Mutating a nanobody against a bacterial SHIRT domain-containing protein

The target is a SHIRT domain-containing protein from Bacillota, possibly just one domain of it: DGKNEHVVGTWVFTKDEEYKVTHEFKSGTAGKELPKEVKALLPADQTGKKDGEKVTPTQPEKTEVPVKGGKWVFKNYDKKDATIDKADEHFVGTWVFEEDKTPEPEKEYKVTHDFKSGTAGKELPKEVKALL

The starting binder is a 122-residue nanobody: QVQLQESGGGLVQAGGSLRLSCAVSGSIVSDLFMDWYRQAPGKQRELVASLYDEGYTLYADSVKGRFTITRDNAKNTVYLQMNSLKPEDTAVYYCHALELNYDGSGPTKRYWGQGTQVTVSS

Here is the predicted structure of the unmutated complex.
């Protein structure tokens, strides 16, 4: 890389190693996986980092994502910053699902709605599989 | 590849309306997550509106009730209807798209338009 240009004269420049900052998102809500809308917010790698450089994770462009039944909310990364120590740095950000406060009132049917796809198409499912 | 071209900006009196358009080429607009951002001079770029699947939307608090984001799949275009405009809405407005990385490999791709100026006079 150009940064490693040789020092003229009595010493030798070594090529500077470059490191990255990478990101990952995870769900902080048991039983719920992150939807594609949240996955799409994963920040790009930060490149060109040097040993000893203090780095911070890139914040997602949006911190709330509305979906059916509620919204996903970004909480925080696992650490606020790090210092490059001859290795890439990786940050894990947590999103949690917040349910809508007032879902449609539903009568207590005696029948449960632990439905599978297919035959259930006629059902109006509250919490069920419309998630995909 | 994906290109975004904004139009519809201009000068308008406070209280007036404008509709911005963002024509998408190189992809089908419904395959993208579309947003509008704006940047006033000397300020950081801020999110204005987002459009998600099934018609879900997100708006900045400063524009809720006045701005509406919509999509016309047949024209491959996203709109921002801006009503009850205020001088503080003066900014360059940018169309933005996220291309979902379906298989999770690599970073999500992001595309920006060149921007369209909106100036609201008092």
């Amino acid at each position: 890389d150009g940064k490693n240009e040789h020092v003229v004269g009595t010493w030798v420049f070594t090529k500077d190693e470059e490191y990255k900052v990478t990101h990952e998102f995870k769900s902080g809500t048991a039983g719920k996986e992150l939807p594609k809308e949240v996955k799409a917010l994963l920040p790009a790698d930060q490149t060109g980092k040097k040993d000893g450089e203090k780095v911070t994770p890139t914040q997602p462009e949006k911190t709330e994502v509305p979906v059916k039944g509620g919204k996903w909310v970004f909480k925080n990364y696992d650490k606020k910053d790090a210092t490059i120590d001859k290795a890439d740095e990786h940050f894990v950000g947590t999103w949690v699902f917040e349910e809508d406060k007032t879902p449609e009132p539903e009568k207590e049917y005696k029948v449960t709605h632990d439905f599978k796809s297919g035959t259930a198409g006629k059902e109006l499912p509250k919490e069920v599989k419309a998630l995909l | 590849q994906v290109q975004l071209q904004e139009s519809g900006g201009g000068l308008v009196q406070a209280g007036g309306s404008l509709r911005l358009s963002c024509a998408v080429s190189g992809s089908i607009v419904s395959d993208l997550f579309m947003d509008w951002y704006r940047q006033a001079p000397g300020k950081q770029r801020e999110l204005v509106a987002s459009l998600y699947d099934e018609g879900y939307t997100l708006y900045a608090d400063s524009v809720k009730g006045r701005f509406t984001i919509t999509r016309d799949n047949a024209k491959n275009t996203v709109y921002l209807q801006m009503n009850s405009l205020k001088p503080e809405d003066t900014a360059v407005y940018y169309c933005h798209a996220l291309e979902l990385n379906y298989d999770g490999s690599g970073p999500t791709k992001r595309y920006w338009g060149q921007g369209t100026q909106v100036t609201v006079s008092s």

The site on the target includes a helix bearing Lys36, Glu37, Lys39, Ala40 and Leu41, and the loop residues Leu42 and Pro43 beyond it. Alongside run Glu61, Lys62, a strand from Glu64 to Val67, and Lys68 and Gly69. Both chains are numbered sequentially, without antibody conventions. All structures and effects on binding here are computed, and none has been tested by experiment.

At the outset, the nanobody's Phe33 in CDR1 lies against the target helix, while Asp35, Leu47 and Ser50 gather around target Lys62. From CDR2, Tyr52 and Tyr56 cover the strand, and Asp53 pairs with target Lys36 but sits near the like-charged Glu37. CDR3 meets the helix through Leu100 and Thr108, and its Arg110 forms a salt bridge with target Glu61. Each mutant is made from, and compared with, the best design so far, which I call the template.

Next to the starting template, the Y52L mutant is predicted to bind much worse. Tyr52 spans target Glu37, Val65 and Pro66, and with leucine there the model finds no reliable binding pose. Aromatic rings stack well on proline, so a shorter, branched side chain probably lacks the flat face needed here. The template keeps its tyrosine.

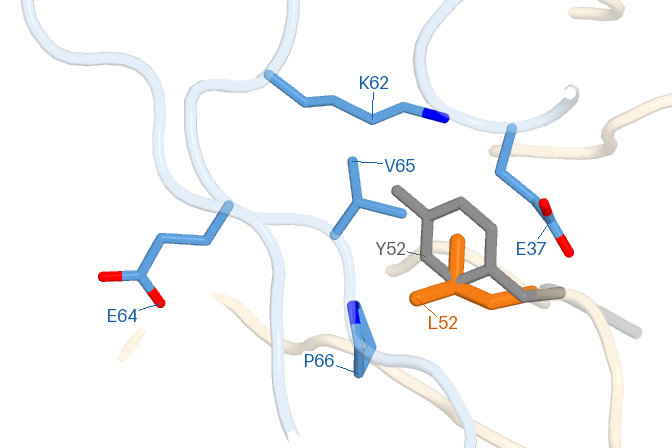
Y52L laid onto the earlier pose near target Glu37, Val65 and Pro66, with the old side chain gray, the new one orange and target residues blue. These views use one predicted model apiece and draw its polar contacts as dashes; the text counts only contacts that most of the models share.

Introduced into the same binder, Y52F+L100V is a large improvement for predicted binding. Phe52 keeps the tyrosine's partners and adds target Lys62, while Val100 in CDR3 stays on Ala40 but lets go of Lys36. The binder's Tyr56 also gains a hydrogen bond to the backbone of target Lys68. Perhaps the ring settles better without a hydroxyl to accommodate, though I cannot divide the credit between the mutations. Both enter the template.

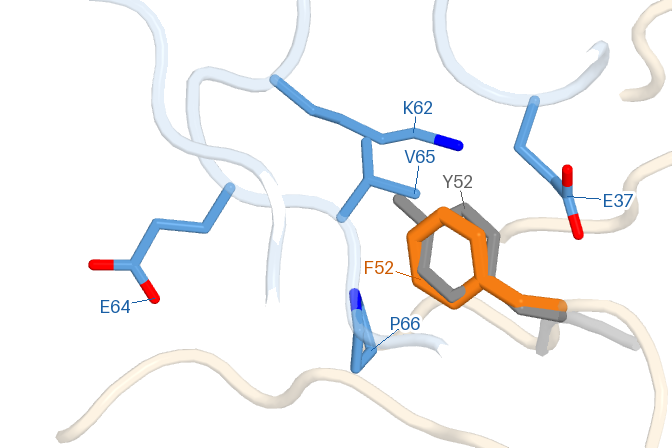
Y52F among target Glu37, Lys62, Val65 and Pro66, with the old binder laid onto the new pose.

Relative to this template, Y102E is expected to bind better. Tyr102 in CDR3 rests against target Lys36, whereas the glutamate has no lasting partner, so direct contacts do not explain the gain. An acid may simply be welcome near a helix carrying Lys36 and Lys39. Glu102 is carried forward.

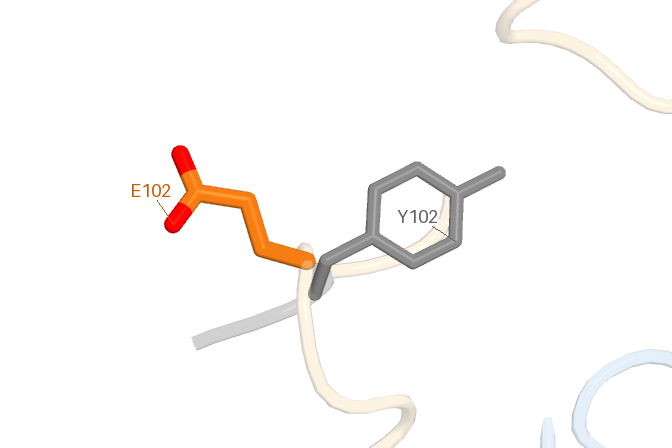
Y102E with the old binder laid onto the new pose, and no target residue near enough to draw.

G55L+Y56W in CDR2 greatly weakens modeled binding, and no convincing pose remains. Gly55 only grazes target Glu106, but Tyr56 lies along Pro66, Val67, Lys68 and Pro105 and hydrogen-bonds to the Lys68 backbone. Tryptophan may be unable to reproduce that fit, or leucine may strain a turn that relies on glycine's flexibility. Neither is kept.

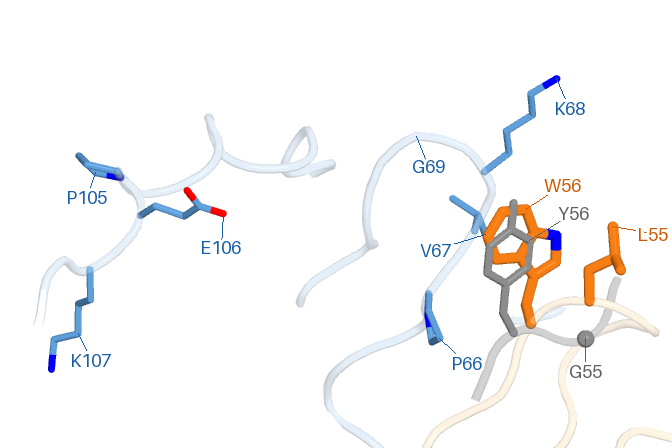
G55L+Y56W beside target Pro66 to Gly69 and Pro105 to Lys107.

Compared with the template, the T108N mutant binds worse in the prediction. Thr108 in CDR3 both hydrogen-bonds to the backbone of target Ala40 and presses against that residue. Asparagine preserves the bond but loses the packing, and the binder's Leu98 now meets Ala40. The small, branched threonine seems to fit this spot more snugly, and it stays.

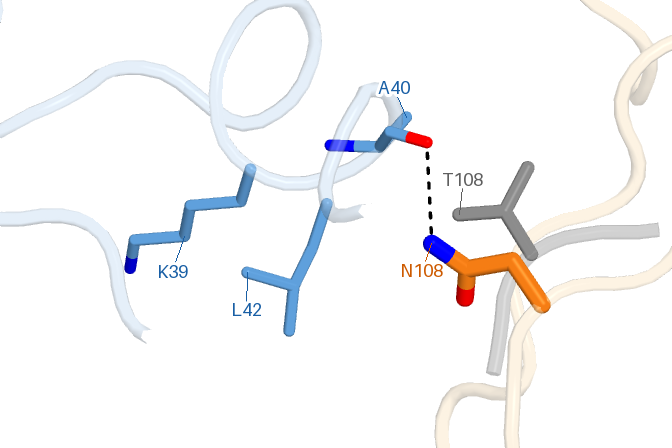
T108N next to target Lys39, Ala40 and Leu42.

Introducing I28S+E54D+V100L is a major setback for predicted binding, leaving no dependable pose. In the template, Ile28 in CDR1 has no steady hold on the target, Glu54 in CDR2 brushes Lys68, and Val100 sits on Ala40. The starting design docks with Leu100, so that reversion alone is an unlikely cause of the lost pose. The other mutations might disturb the loops, but the contacts cannot tell us, and all three are dropped.

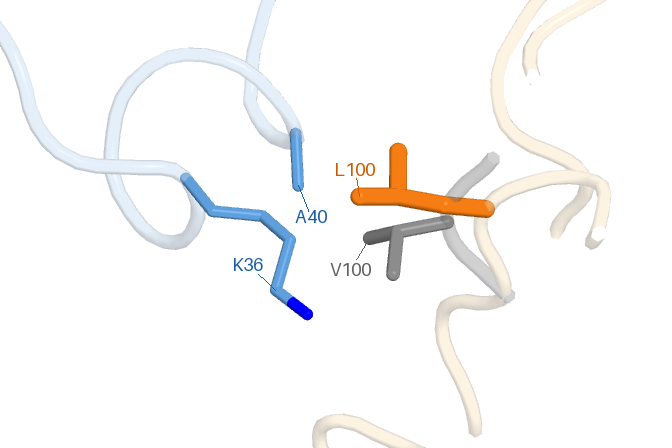
V100L laid onto the earlier pose beside target Lys36 and Ala40.

Relative to the template, L51P+G104S is expected to bind far worse, and the model cannot place it with confidence. Neither Leu51 in CDR2 nor Gly104 in CDR3 makes steady contact with the target, so the effect is presumably indirect. Proline removes a backbone NH and restricts the chain just before Phe52, making it my first suspect, although serine could also alter CDR3. The template is unchanged.

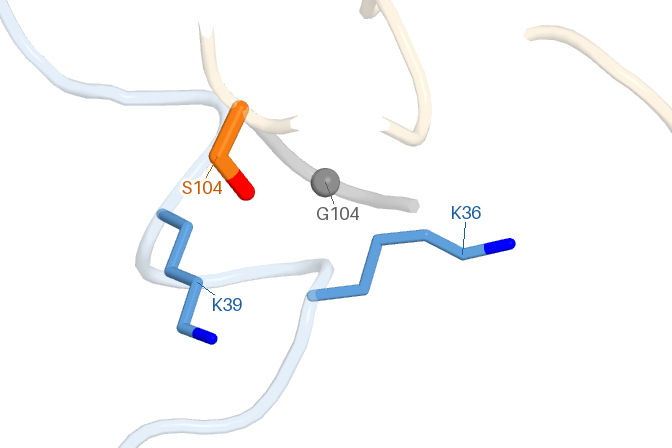
G104S laid onto the earlier pose near target Lys36 and Lys39.

D35T+E54D sharply weakens computed binding, again without a credible pose. The binder's Asp35 forms a salt bridge with target Lys62, which neutral threonine cannot replace. That is an attractive explanation, but E54D, which shortens a side chain at the edge of Lys68, has now appeared in two mutants that lose their pose and may contribute. Both original acids stay.

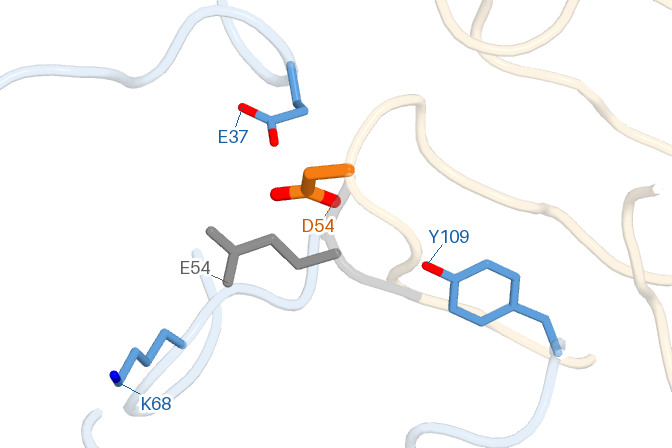
E54D laid onto the earlier pose with target Glu37, Lys68 and Tyr109.

Next to the template, the F33L+T57L+G104N mutant is predicted to bind much worse. Phe33 covers target Lys36, Glu37 and Ala40, whereas leucine holds only Glu37. Position 57 in CDR2 remains marginal near Pro66, and Asn104 just reaches Lys39. The nanobody shifts, taking Val100 off Ala40, and a new salt bridge from Glu102 to target Lys36 does not rescue it. Losing the broad ring against the helix is the likeliest cause, though it is not isolated, and the mutant is set aside.

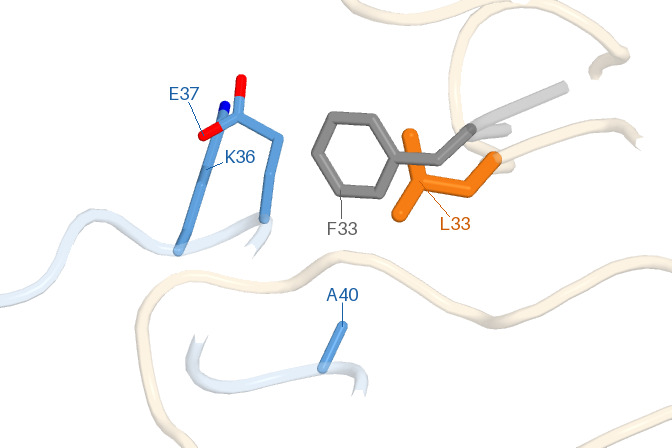
F33L against target Lys36, Glu37 and Ala40.

Introduced together, F52W+E54F are a severe setback for modeled binding, with no trustworthy pose. Phe52 sits between target Glu37, Lys62, Val65 and Pro66, a space that may suit a six-membered ring but not the larger indole. Phe54 also replaces an acid near target Lys68 with hydrophobic bulk, so either mutation could be responsible. Neither goes forward.

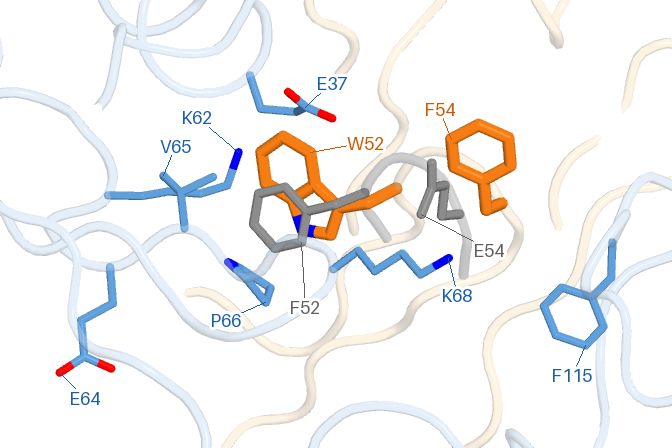
F52W+E54F with target Glu37, Lys62, Glu64 to Pro66, Lys68 and Phe115.

Relative to the template, L98Y is expected to bind worse. Leu98 in CDR3 is in light contact with target Ala40, Leu41, Glu61 and Lys62. Tyrosine packs against Ala40 and hydrogen-bonds to Lys62, but the pose moves: Thr108 loses its packing on Ala40, and Arg110 its hydrogen bond to the Leu42 backbone. The larger residue appears to gain contacts at its neighbors' expense, so leucine stays.

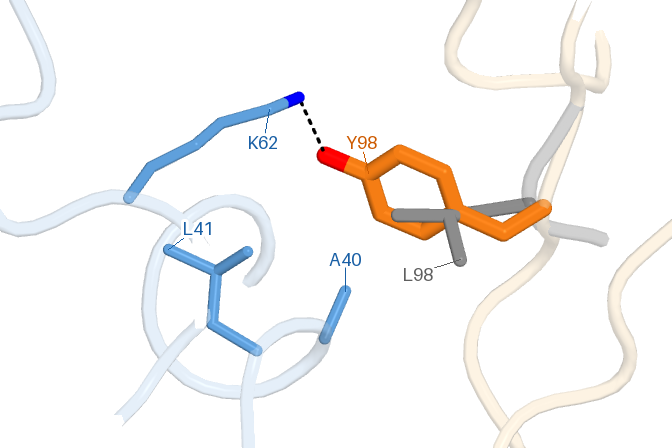
L98Y near target Ala40, Leu41 and Lys62, with the old binder laid onto the new pose.

G55T+T57S+T108S weakens predicted binding. The CDR2 mutations give up faint contacts with target Glu106, while Ser108, unlike asparagine, keeps both the hydrogen bond and the packing at Ala40. The binder's Pro107 picks up target Pro43 and Ala44, but Asp53 no longer packs against Glu37, nor Arg110 against Glu61. These scattered changes point to no single cause, and the template stands.

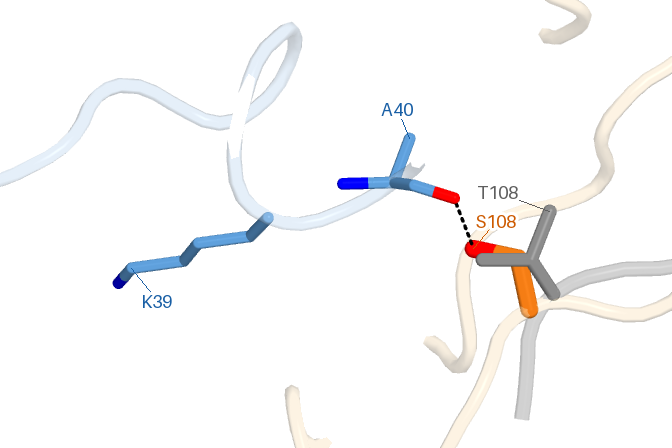
T108S beside target Lys39 and Ala40.

Compared with the template, the S50T+L58F mutant binds far worse in the model. In CDR2, Thr50 lies against target Lys62 as serine does, and Phe58 loses only leucine's glancing contact with Glu64. The binder's Leu98 even gains packing on Ala40. The contacts do not account for so large a drop, although an extra methyl could crowd the lysine. Both mutations are discarded.

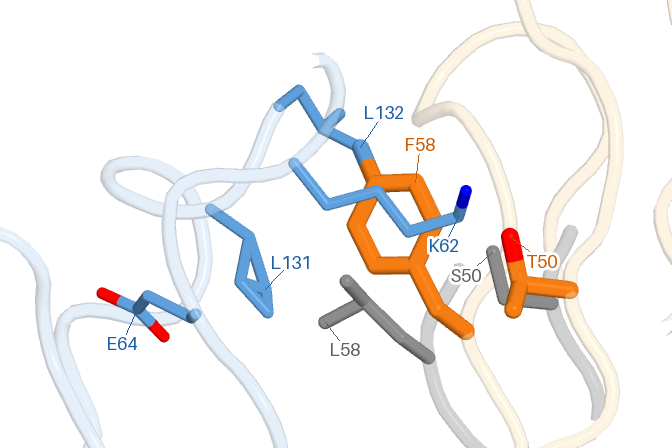
S50T+L58F with target Lys62, Glu64, Leu131 and Leu132.

Introducing E102Y+R110N is a large setback for predicted binding, and no reliable pose emerges. Arg110 lies along target Glu61, forms a salt bridge with it and hydrogen-bonds to the Leu42 backbone. Asparagine has neither the charge nor the reach for that job. Restoring Tyr102 undoes an earlier gain, but previous templates dock with it, so the missing arginine more likely explains the lost pose. The template keeps Glu102 and Arg110.

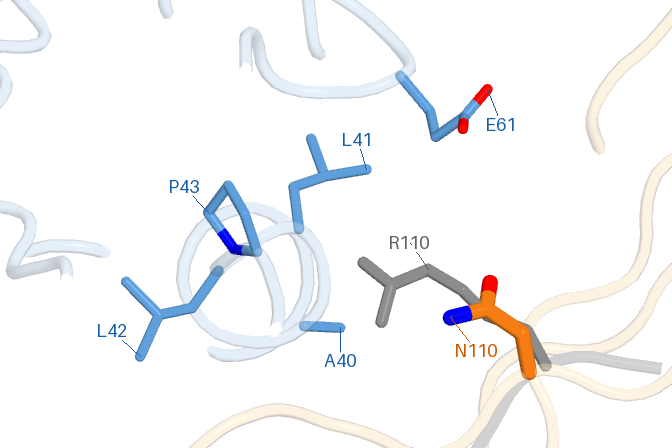
R110N beside target Ala40 to Pro43 and Glu61.

Relative to the template, D53G+V100F+G104R is expected to bind better. Gly53 removes a negative charge that presses against target Glu37. Phe100 spreads over Lys36, Lys39 and Ala40, where valine reaches only the alanine, and the binder's Glu102 gains a salt bridge to Lys39. Arg104 finds no steady partner. Less repulsion and fuller coverage of the helix are both plausible reasons, though no mutation is tested alone. All three are adopted.

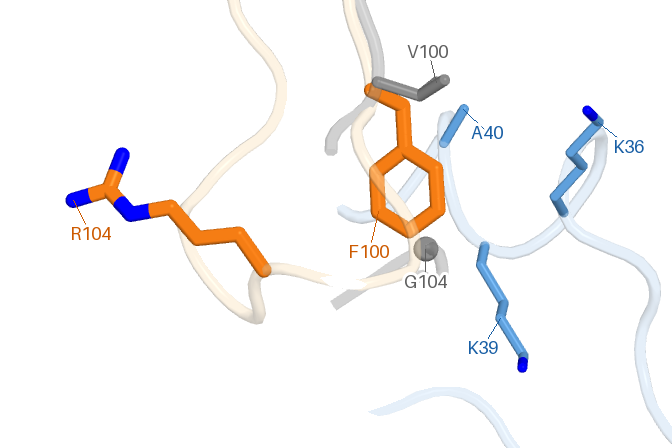
V100F+G104R near target Lys36, Lys39 and Ala40, with the old binder laid onto the new pose.

This mutant is the best design of the run, with a confidently modeled interface and predicted binding far better than at the start. It carries Y52F+D53G+L100F+Y102E+G104R: QVQLQESGGGLVQAGGSLRLSCAVSGSIVSDLFMDWYRQAPGKQRELVASLFGEGYTLYADSVKGRFTITRDNAKNTVYLQMNSLKPEDTAVYYCHALEFNEDRSGPTKRYWGQGTQVTVSS

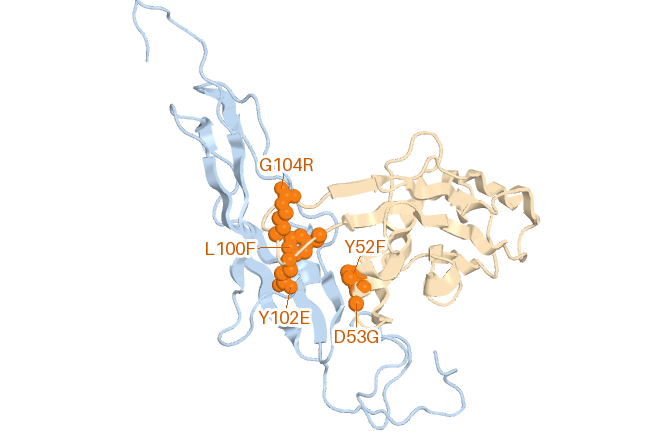
The whole final complex, with the target pale blue, the binder pale orange and side chains that differ from the start as orange spheres.

For this target, the predictions favor aromatic rings across both helix and strand. The binder's Phe33 and Phe100 cover Ala40 and the hydrocarbon stems of its charged neighbors, Phe52 spans Glu37 to Pro66, and Tyr56 follows the strand to Lys68. Around these they favor complementary charges, with binder Asp35 facing target Lys62, Glu102 facing Lys39, and Arg110 facing Glu61. They also prefer a compact hydrogen-bonding residue at 108, best represented by threonine, and leucine at 98.

The single mutations argue against leucine at 52, tyrosine at 98 and asparagine at 108. More tentatively, since the evidence comes from combined mutations, avoid an acid at 53 facing target Glu37, tryptophan at 52 or 56, proline at 51, and added bulk at 50, 55 or 58. Be wary too of changing Glu54, or of giving up Phe33, Asp35 or Arg110.